Reading a nanobody interface on an S4 domain

A tyrosine on one strand of the target is the landmark of this site, with nanobody framework and loop side chains gathered around its ring. The target is the S4 RNA-binding domain of tyrosine--tRNA ligase from Levilactobacillus brevis. All structures and binding effects here are computed, and none is measured.

Target sequence: TNIVELLTETAIEPSRRQAREDITNGAITINGERCTDTDAQLNPKTNFSGKFMVIRRGKKNYFLAKVK

Starting nanobody: QVQLVESGGGLVQAGGSLRLACIASGRTFSNYIMAWFRQAPGKEREFVAAIDWSDGDTYYGESVKGRFTISRDNAKNTVYLQMNRLKPEDTAVYFCAANIYSYSDVKVAVPLAFWGQGTQVTVSS

Folding the sequences together gives this model.
């Protein structure tokens, strides 16, 4: 799954435009690692460690994302 | 409307163990996620462990996997973090975080809206 789609489908970001902006600005981390590539593909087996991803948006907004 | 209070921090020698507790009050919940984060001075908060109250699933950061265990006590509305084989690198303020969520949402990102004040863990070499 593409990172922009993940952030918008989970409503962590309000729009794809805002998601791309936040990603390129370095405001997004996935499982503790900063992601700045708006074309990044997320692998559920690797990025979700089973069922969870830990996402930070900005300085203090943490989210636990579940994927079925 | 959820208050989280951490306890159990302290000073321990490397190789030792501590058990942290996070007590949730304000409401009784069956559908929430609780997580532990930690923050060492000058570093960003780091995810430690999480438990989904609804199905009991647990998740761990790579640096603590195999050494830390998260568990729950439904009767006490409490989540525990058992920390074994502690290292000086585990020194940090440990925070409990949580939120509730609805099962009507098939795919959900749960914002961690409620945070405790933190409890200091210091591991001496």
């Amino acid at each position: 799954t593409n990172i922009v789609e993940l952030l918008t489908e989970t409503a962590i970001e309000p729009s794809r435009r805002q998601a791309r902006e936040d990603i390129t600005n370095g405001a997004i981390t996935i499982n503790g690692e900063r992601c700045t590539d708006t074309d990044a593909q997320l692998n559920p087996k690797t990025n979700f460690s089973g069922k969870f991803m830990v996402i930070r948006r900005g300085k203090k907004n943490y989210f636990l994302a579940k994927v079925k | 409307q959820v208050q989280l209070v951490e306890s159990g921090g302290g000073l321990v020698q490397a190789g030792g163990s501590l058990r942290l507790a996070c007590i949730a009050s304000g409401r009784t919940f069956s559908n929430y996620i609780m997580a532990w984060f930690r923050q060492a001075p000058g570093k960003e908060r780091e995810f430690v462990a999480a438990i989904d109250w609804s199905d009991g699933d647990t998740y761990y950061g790579e640096s603590v996997k195999g050494r830390f265990t998260i568990s729950r006590d439904n009767a006490k509305n409490t989540v525990y973090l058992q920390m074994n084989r502690l290292k000086p690198e585990d020194t940090a303020v440990y925070f409990c975080a949580a939120n509730i969520y609805s099962y009507s949402d098939v795919k959900v990102a749960v914002p961690l809206a409620f945070w405790g004040q933190g409890t200091q863990v210091t591991v001496s070499s």

Numbering runs sequentially along each chain, not by an antibody scheme. The landmark is target Tyr62, met by binder Phe37, Arg45, Leu112 and Trp115. In the binder's CDR3 loop, Leu112, Val110 and Val108 form backbone hydrogen bonds with target Tyr62, Leu64 and Lys66, like an added strand. Each variant is compared with the parent sequence, the best design so far, and every substitution is in the binder.

What happens when CDR3 changes valine 108 to glycine, alanine 109 to glycine and proline 111 to threonine?

Prediction: binding diminishes. Gly108 loses the backbone bond to target Lys66, and Gly109 gives up alanine's packing against target Thr10, Ile12, Phe63 and Ala65. Thr111 still meets target Phe63. Adjacent glycines probably leave the strand too flexible and poorly filled. The parent stays.

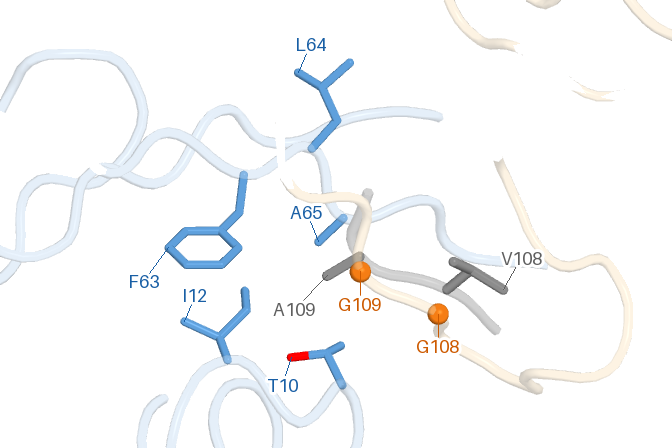
Valine 108 and alanine 109 to glycine near target Thr10, Ile12 and Phe63, with old side chains gray, new ones orange and target residues blue. These views use one predicted model apiece and draw its polar contacts as dashes; the text follows the consensus of the predictions, so the two can differ.

How does the binder fare with alanine 35 to leucine, tyrosine 101 to tryptophan and valine 110 to isoleucine?

Prediction: affinity is about the same, so the parent stays. Leu35 in CDR1 only grazes target Leu64, as alanine did, while Ile110 keeps its backbone bond there. Trp101 in CDR3 leans on that leucine, where tyrosine only brushed target Lys66. Binder Asp52 and Asp55 lose their salt bridges to Lys66, perhaps offsetting the added packing.

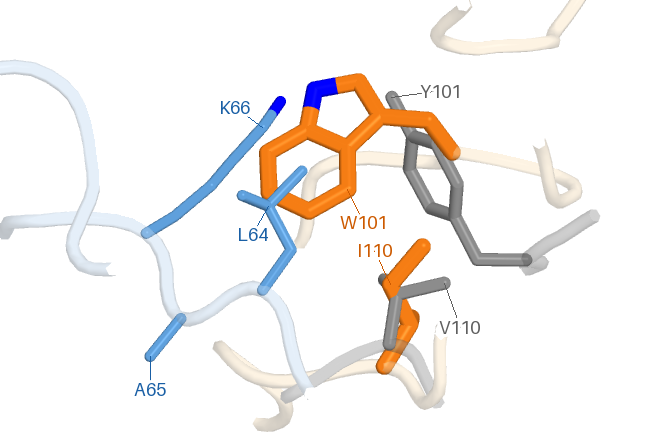
Valine 110 to isoleucine and tyrosine 101 to tryptophan beside target Leu64, Ala65 and Lys66.

What follows from isoleucine 33 to lysine, valine 108 to alanine and leucine 112 to valine?

Prediction: a large loss, with no reliable placement of the binder. In the parent, which stays, Ile33 of CDR1 rests on target Phe52 and Leu64, and Leu112 covers target Tyr62 and Leu64. Adding charge to this greasy surface while shortening side chains on the CDR3 strand could explain the result.

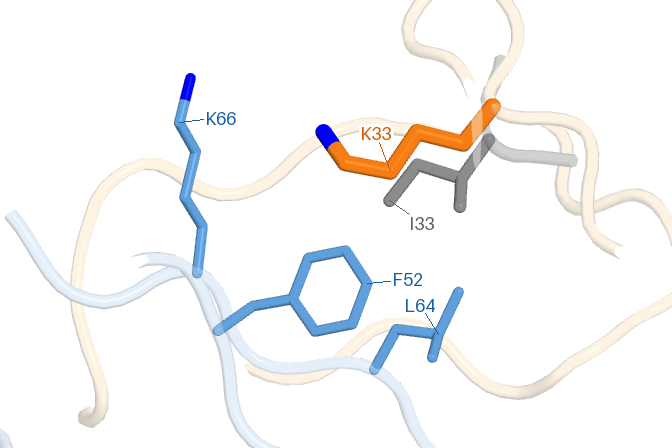
Isoleucine 33 to lysine near target Phe52, Leu64 and Lys66.

And alanine 50 to isoleucine, valine 108 to proline and leucine 112 to isoleucine?

Prediction: affinity falls, and the parent stays. Ile50 in CDR2 reaches target Phe52, and Ile112 preserves leucine's contacts. Pro108, however, loses the backbone bond to target Lys66, and neighboring Ala109 slips off target Thr10. Proline has no amide hydrogen and restricts the backbone, so it is a plausible culprit.

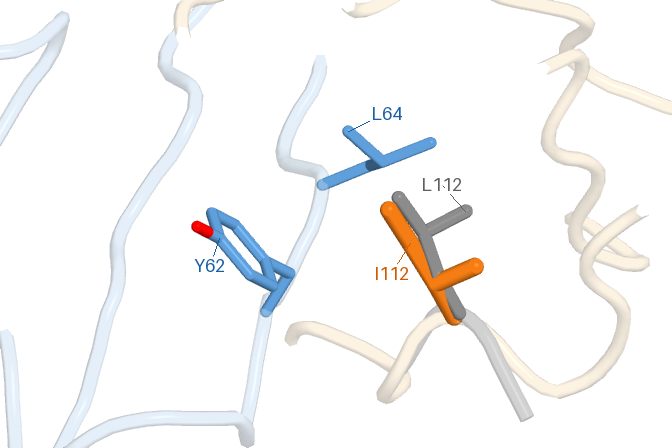
Leucine 112 to isoleucine beside target Tyr62 and Leu64.

What is the effect of isoleucine 33 to valine, tyrosine 59 to arginine and valine 106 to leucine?

Prediction: the effect is negative. Val33 keeps its partners. Arg59 in CDR2 still lies against target Lys51 and Phe52, adding contact with Asn31 and a hydrogen bond to the Phe52 backbone. Leu106 in CDR3 finds no lasting partner. The binder shifts and its Phe37 leaves target Val54, which may outweigh the new contacts. The parent stays.

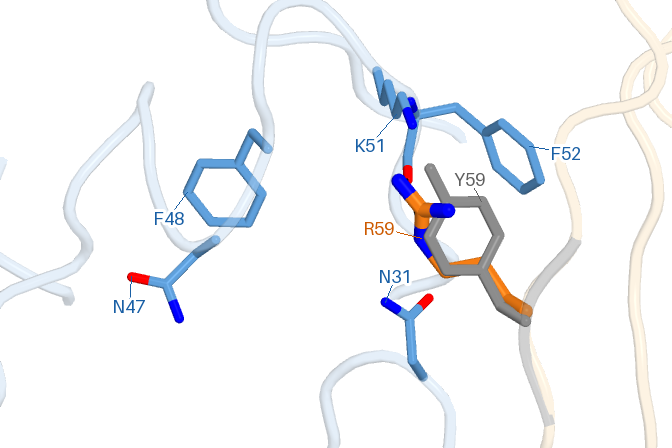
Tyrosine 59 to arginine near target Asn31, Lys51 and Phe52, with the parent overlaid on the variant's pose.

What comes of tyrosine 59 to phenylalanine, valine 108 to tryptophan and valine 110 to tyrosine?

Prediction: affinity is essentially unchanged. Phe59 keeps target Lys51 and Phe52 and also touches Lys66. Trp108 adds packing on target Thr10, and both it and Tyr110 retain their backbone bonds. These strand positions seem to tolerate bulk while the pairing survives. The parent stays.

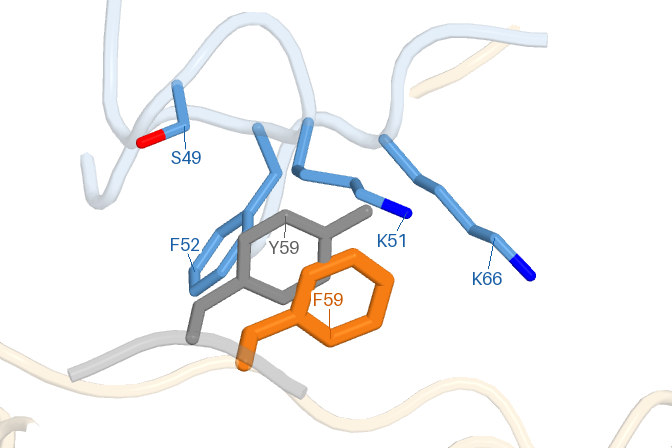
Tyrosine 59 to phenylalanine among target Lys51, Phe52 and Lys66.

How about tyrosine 101 to phenylalanine, valine 108 to isoleucine and leucine 112 to arginine?

Prediction: a loss, so the parent stays. Phe101 and Ile108 both reach target Thr10, but the binder moves and the backbone bonds to target Lys66 and Tyr62 disappear. Arg112 merely brushes target Asn61, and binder Ala109 leaves target Thr10, Ile12 and Phe63. Arginine probably suits leucine's nonpolar seat poorly.

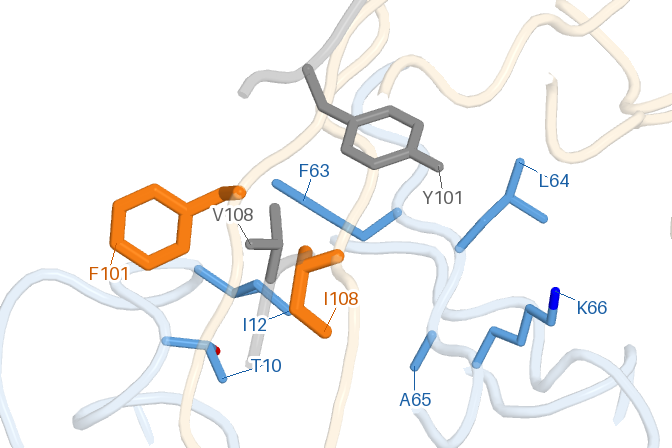
Valine 108 to isoleucine and tyrosine 101 to phenylalanine near target Thr10, Ala65 and Lys66.

What do isoleucine 33 to methionine, alanine 50 to phenylalanine and tyrosine 59 to lysine do together?

Prediction: affinity is lower, and no dependable pose emerges. The parent, which stays, has Ile33 and Tyr59 against target Phe52, with Ala50 close to target Leu64. Phe50 might crowd this area, and Lys59 might be repelled by target Lys51, but the causes cannot be separated.

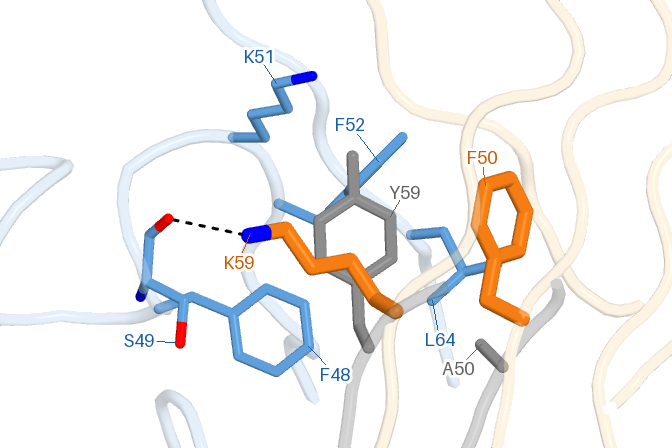
Tyrosine 59 to lysine and alanine 50 to phenylalanine near target Lys51, Phe52 and Leu64.

Where do aspartate 55 to arginine, proline 111 to aspartate and leucine 112 to arginine lead?

Prediction: binding diminishes, and the binder's position is uncertain. Arg55 in CDR2 reverses a charge that pairs with target Lys66 in the parent. The other substitutions put charges where nonpolar side chains cover target Tyr62, Phe63 and Leu64, which is likely costly. The parent stays.

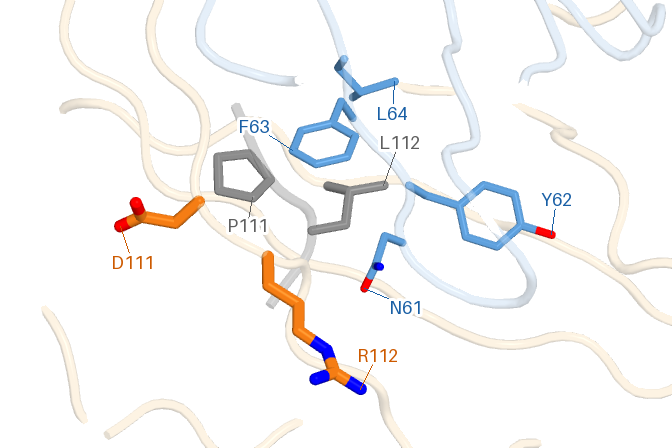
Leucine 112 to arginine and proline 111 to aspartate near target Tyr62, Phe63 and Leu64, with the variant overlaid on the parent's pose.

What results from isoleucine 33 to alanine, lysine 107 to valine and alanine 109 to proline?

Prediction: affinity falls, with no trustworthy model of the complex. Ala33 offers less surface to target Phe52 and Leu64, Val107 cannot form lysine's salt bridge to target Glu9, and Pro109 may distort the paired strand. Which matters most is unresolved. The parent stays.

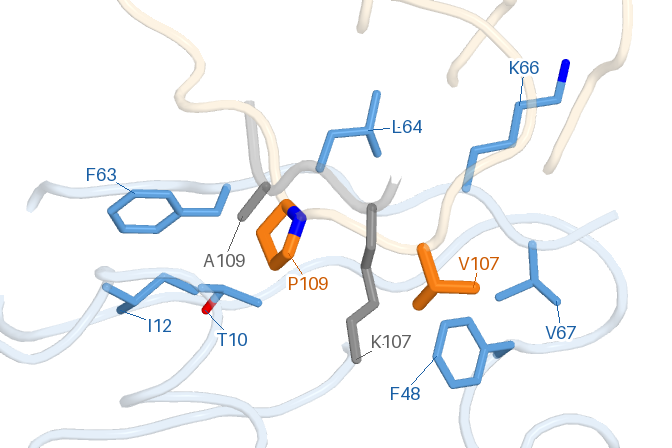
Alanine 109 to proline and lysine 107 to valine near target Thr10, Ile12 and Phe63.

What about aspartate 57 to serine, proline 111 to asparagine and leucine 112 to asparagine?

Prediction: the effect is negative, and the binder finds no convincing pose. Ser57 in CDR2 lacks the charge that pairs with target Lys51. The asparagines are presumably poor covers for target Tyr62, Phe63 and Leu64, even though uncharged. The parent stays.

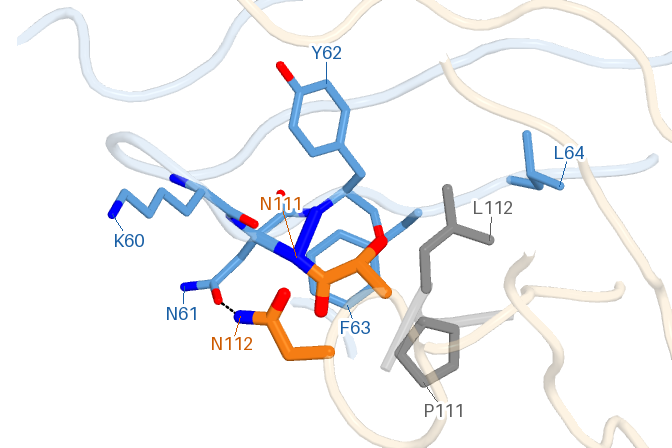
Proline 111 and leucine 112 to asparagine beside target Tyr62, Phe63 and Leu64.

How does binding respond to isoleucine 33 to methionine, valine 108 to asparagine and alanine 109 to valine?

Prediction: a gain, and this variant becomes the parent sequence. Met33 keeps target Phe52 and Leu64 and extends to Lys66, which also gains a salt bridge from binder Asp57. Asn108 preserves the backbone bond and adds contact with target Lys68. Val109 occupies alanine's pocket between target Thr10, Ile12, Phe63 and Ala65, probably filling it better, though the credit belongs to the combination.

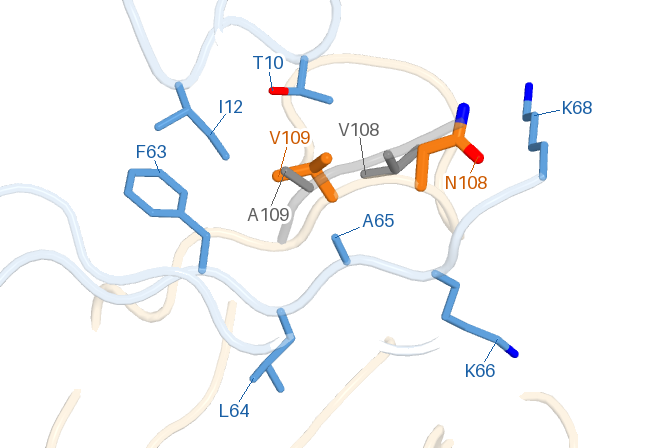
Alanine 109 to valine and valine 108 to asparagine near target Thr10, Ile12, Phe63 and Lys68.

What happens with aspartate 52 to asparagine, aspartate 55 to glutamate and lysine 107 to arginine?

Prediction: affinity is lower, so the parent stays. Both CDR2 substitutions lose their salt bridges to target Lys66, as does unchanged Asp57, and binder Met33 leaves target Phe52 and Lys66. Arg107 meets target Thr10, where this parent's lysine only skims Lys66. That seems too little to repay the wider loosening.

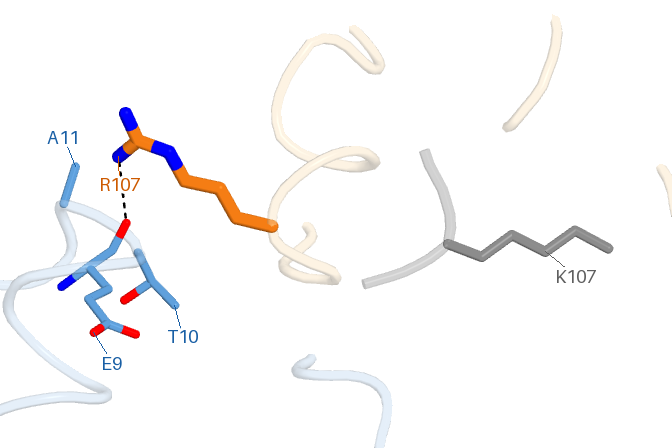
Lysine 107 to arginine near target Glu9 and Thr10, with the parent overlaid on the variant's pose.

And tyrosine 59 to threonine, valine 109 to alanine and proline 111 to glycine?

Prediction: binding diminishes. Thr59 keeps target Phe52 but trades packing and a hydrogen bond at Lys66 for similar contacts at Phe48. Ala109 no longer reaches target Phe63, and Gly111 hardly touches it. Uncovering that ring probably contributes. The parent stays.

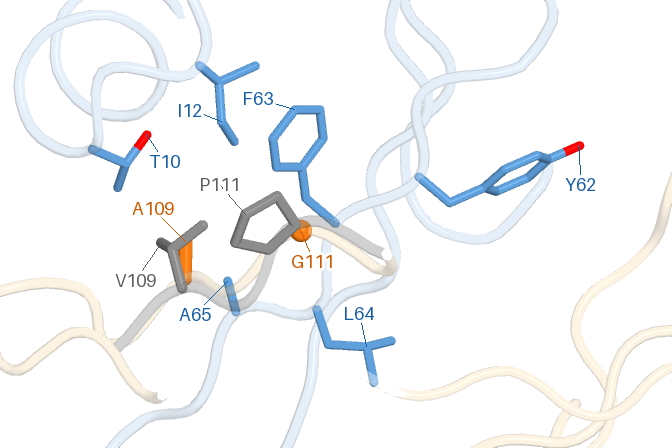
Valine 109 to alanine and proline 111 to glycine near target Thr10, Ile12 and Phe63.

What is the outcome of alanine 35 to serine, valine 106 to leucine and lysine 107 to alanine?

Prediction: affinity rises, making this the new parent sequence. Ser35 stays marginal, and Ala107 touches the target only lightly. Unlike the idle valine, Leu106 lies against target helix residues Glu5, Leu6 and Glu9 and pairs its backbone with Lys68, to which binder Ser104 also bonds. Leu106 made no such contacts in the earlier variant, so it seems to depend on its surroundings, perhaps the smaller neighbor at 107.

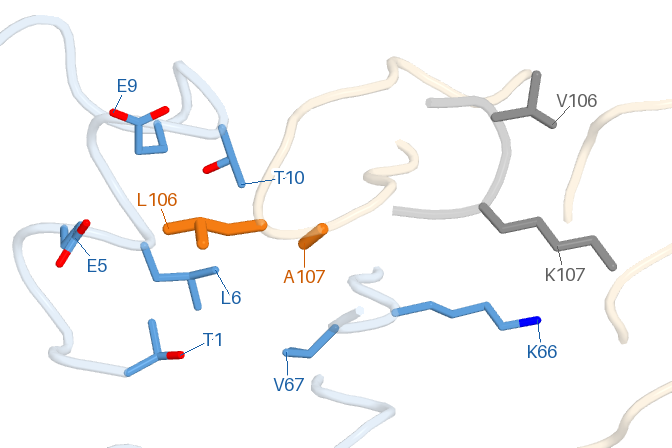
Valine 106 to leucine and lysine 107 to alanine near target Glu5, Leu6 and Glu9, with the parent overlaid on the variant's pose.

What follows from methionine 34 to valine, serine 35 to threonine and tyrosine 101 to tryptophan?

Prediction: the effect is positive, and all the substitutions enter the parent sequence. In CDR1, Val34 stays off the target and Thr35 only grazes target Leu64. Trp101 rests on target Lys66, as tyrosine did. Binder Ser104 and Leu106 gain hydrogen bonds to target Glu9, while Asp52 and Asp55 lose their bridges to Lys66. The substituted residues' own contacts do not explain the gain, which may reflect a reseated CDR3.

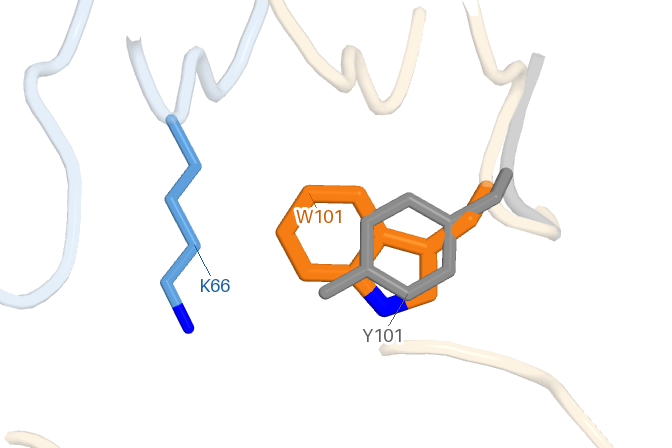
Tyrosine 101 to tryptophan beside target Lys66.

What comes of serine 104 to arginine, leucine 106 to arginine and leucine 112 to isoleucine?

Prediction: a large loss, and the parent stays. Arg104 loses serine's bonds to target Glu9 and Lys68. Arg106 keeps a backbone bond to Lys68 but abandons target Thr1, Glu5 and Glu9. Ile112 retains leucine's contacts, and the bridges from binder Asp52 and Asp55 return without rescuing the variant. Fit against this acidic helix appears to matter more than opposite charge.

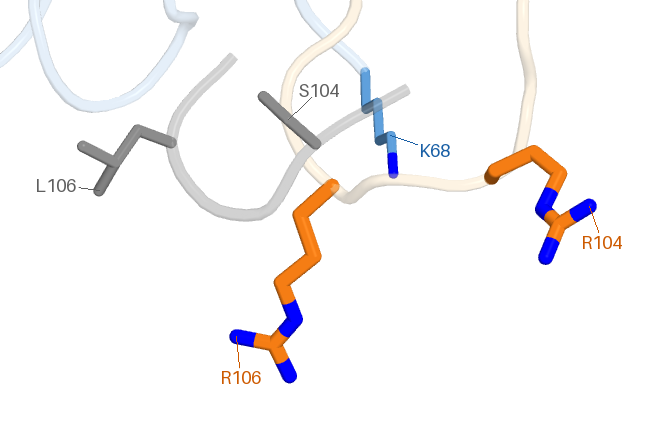
Leucine 106 and serine 104 to arginine near target Lys68, with the parent overlaid on the variant's pose.

The best design overall carries Met33, Val34, Thr35, Trp101, Leu106, Ala107, Asn108 and Val109. Its predicted affinity is far higher than the starting nanobody's, and its interface is modelled with confidence.

Final nanobody: QVQLVESGGGLVQAGGSLRLACIASGRTFSNYMVTWFRQAPGKEREFVAAIDWSDGDTYYGESVKGRFTISRDNAKNTVYLQMNRLKPEDTAVYFCAANIWSYSDLANVVPLAFWGQGTQVTVSS

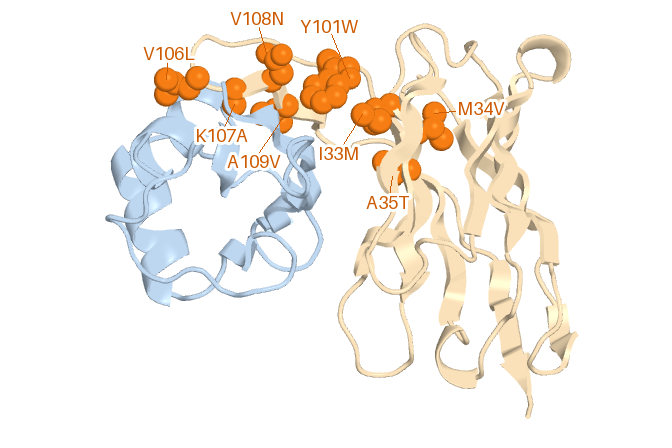
The final complex, with the target pale blue, the binder pale orange and side chains that differ from the start as orange spheres.

The predictions favor a CDR3 whose backbone pairs with target Tyr62, Leu64, Lys66 and Lys68 through binder positions 112, 110, 108 and 106. Along it they favor leucine at 112, proline at 111 over target Phe63, and valine at 109 in the pocket beside it. Against the target helix, the preferred set is Ser104, Leu106 and a small Ala107.

Elsewhere, the favored design keeps binder Phe37, Phe47 and Trp115 on target Val54 and Tyr62, an aromatic residue at 59 on target Phe52, and a sizeable nonpolar residue at 33 on target Leu64. The CDR2 salt bridges to target Lys66 appear dispensable. Because substitutions come in groups, the cautions are inferences: avoid glycine or proline at 108 and 109, polar or charged residues at 111 and 112, lysine at 33, and arginines at 104 and 106.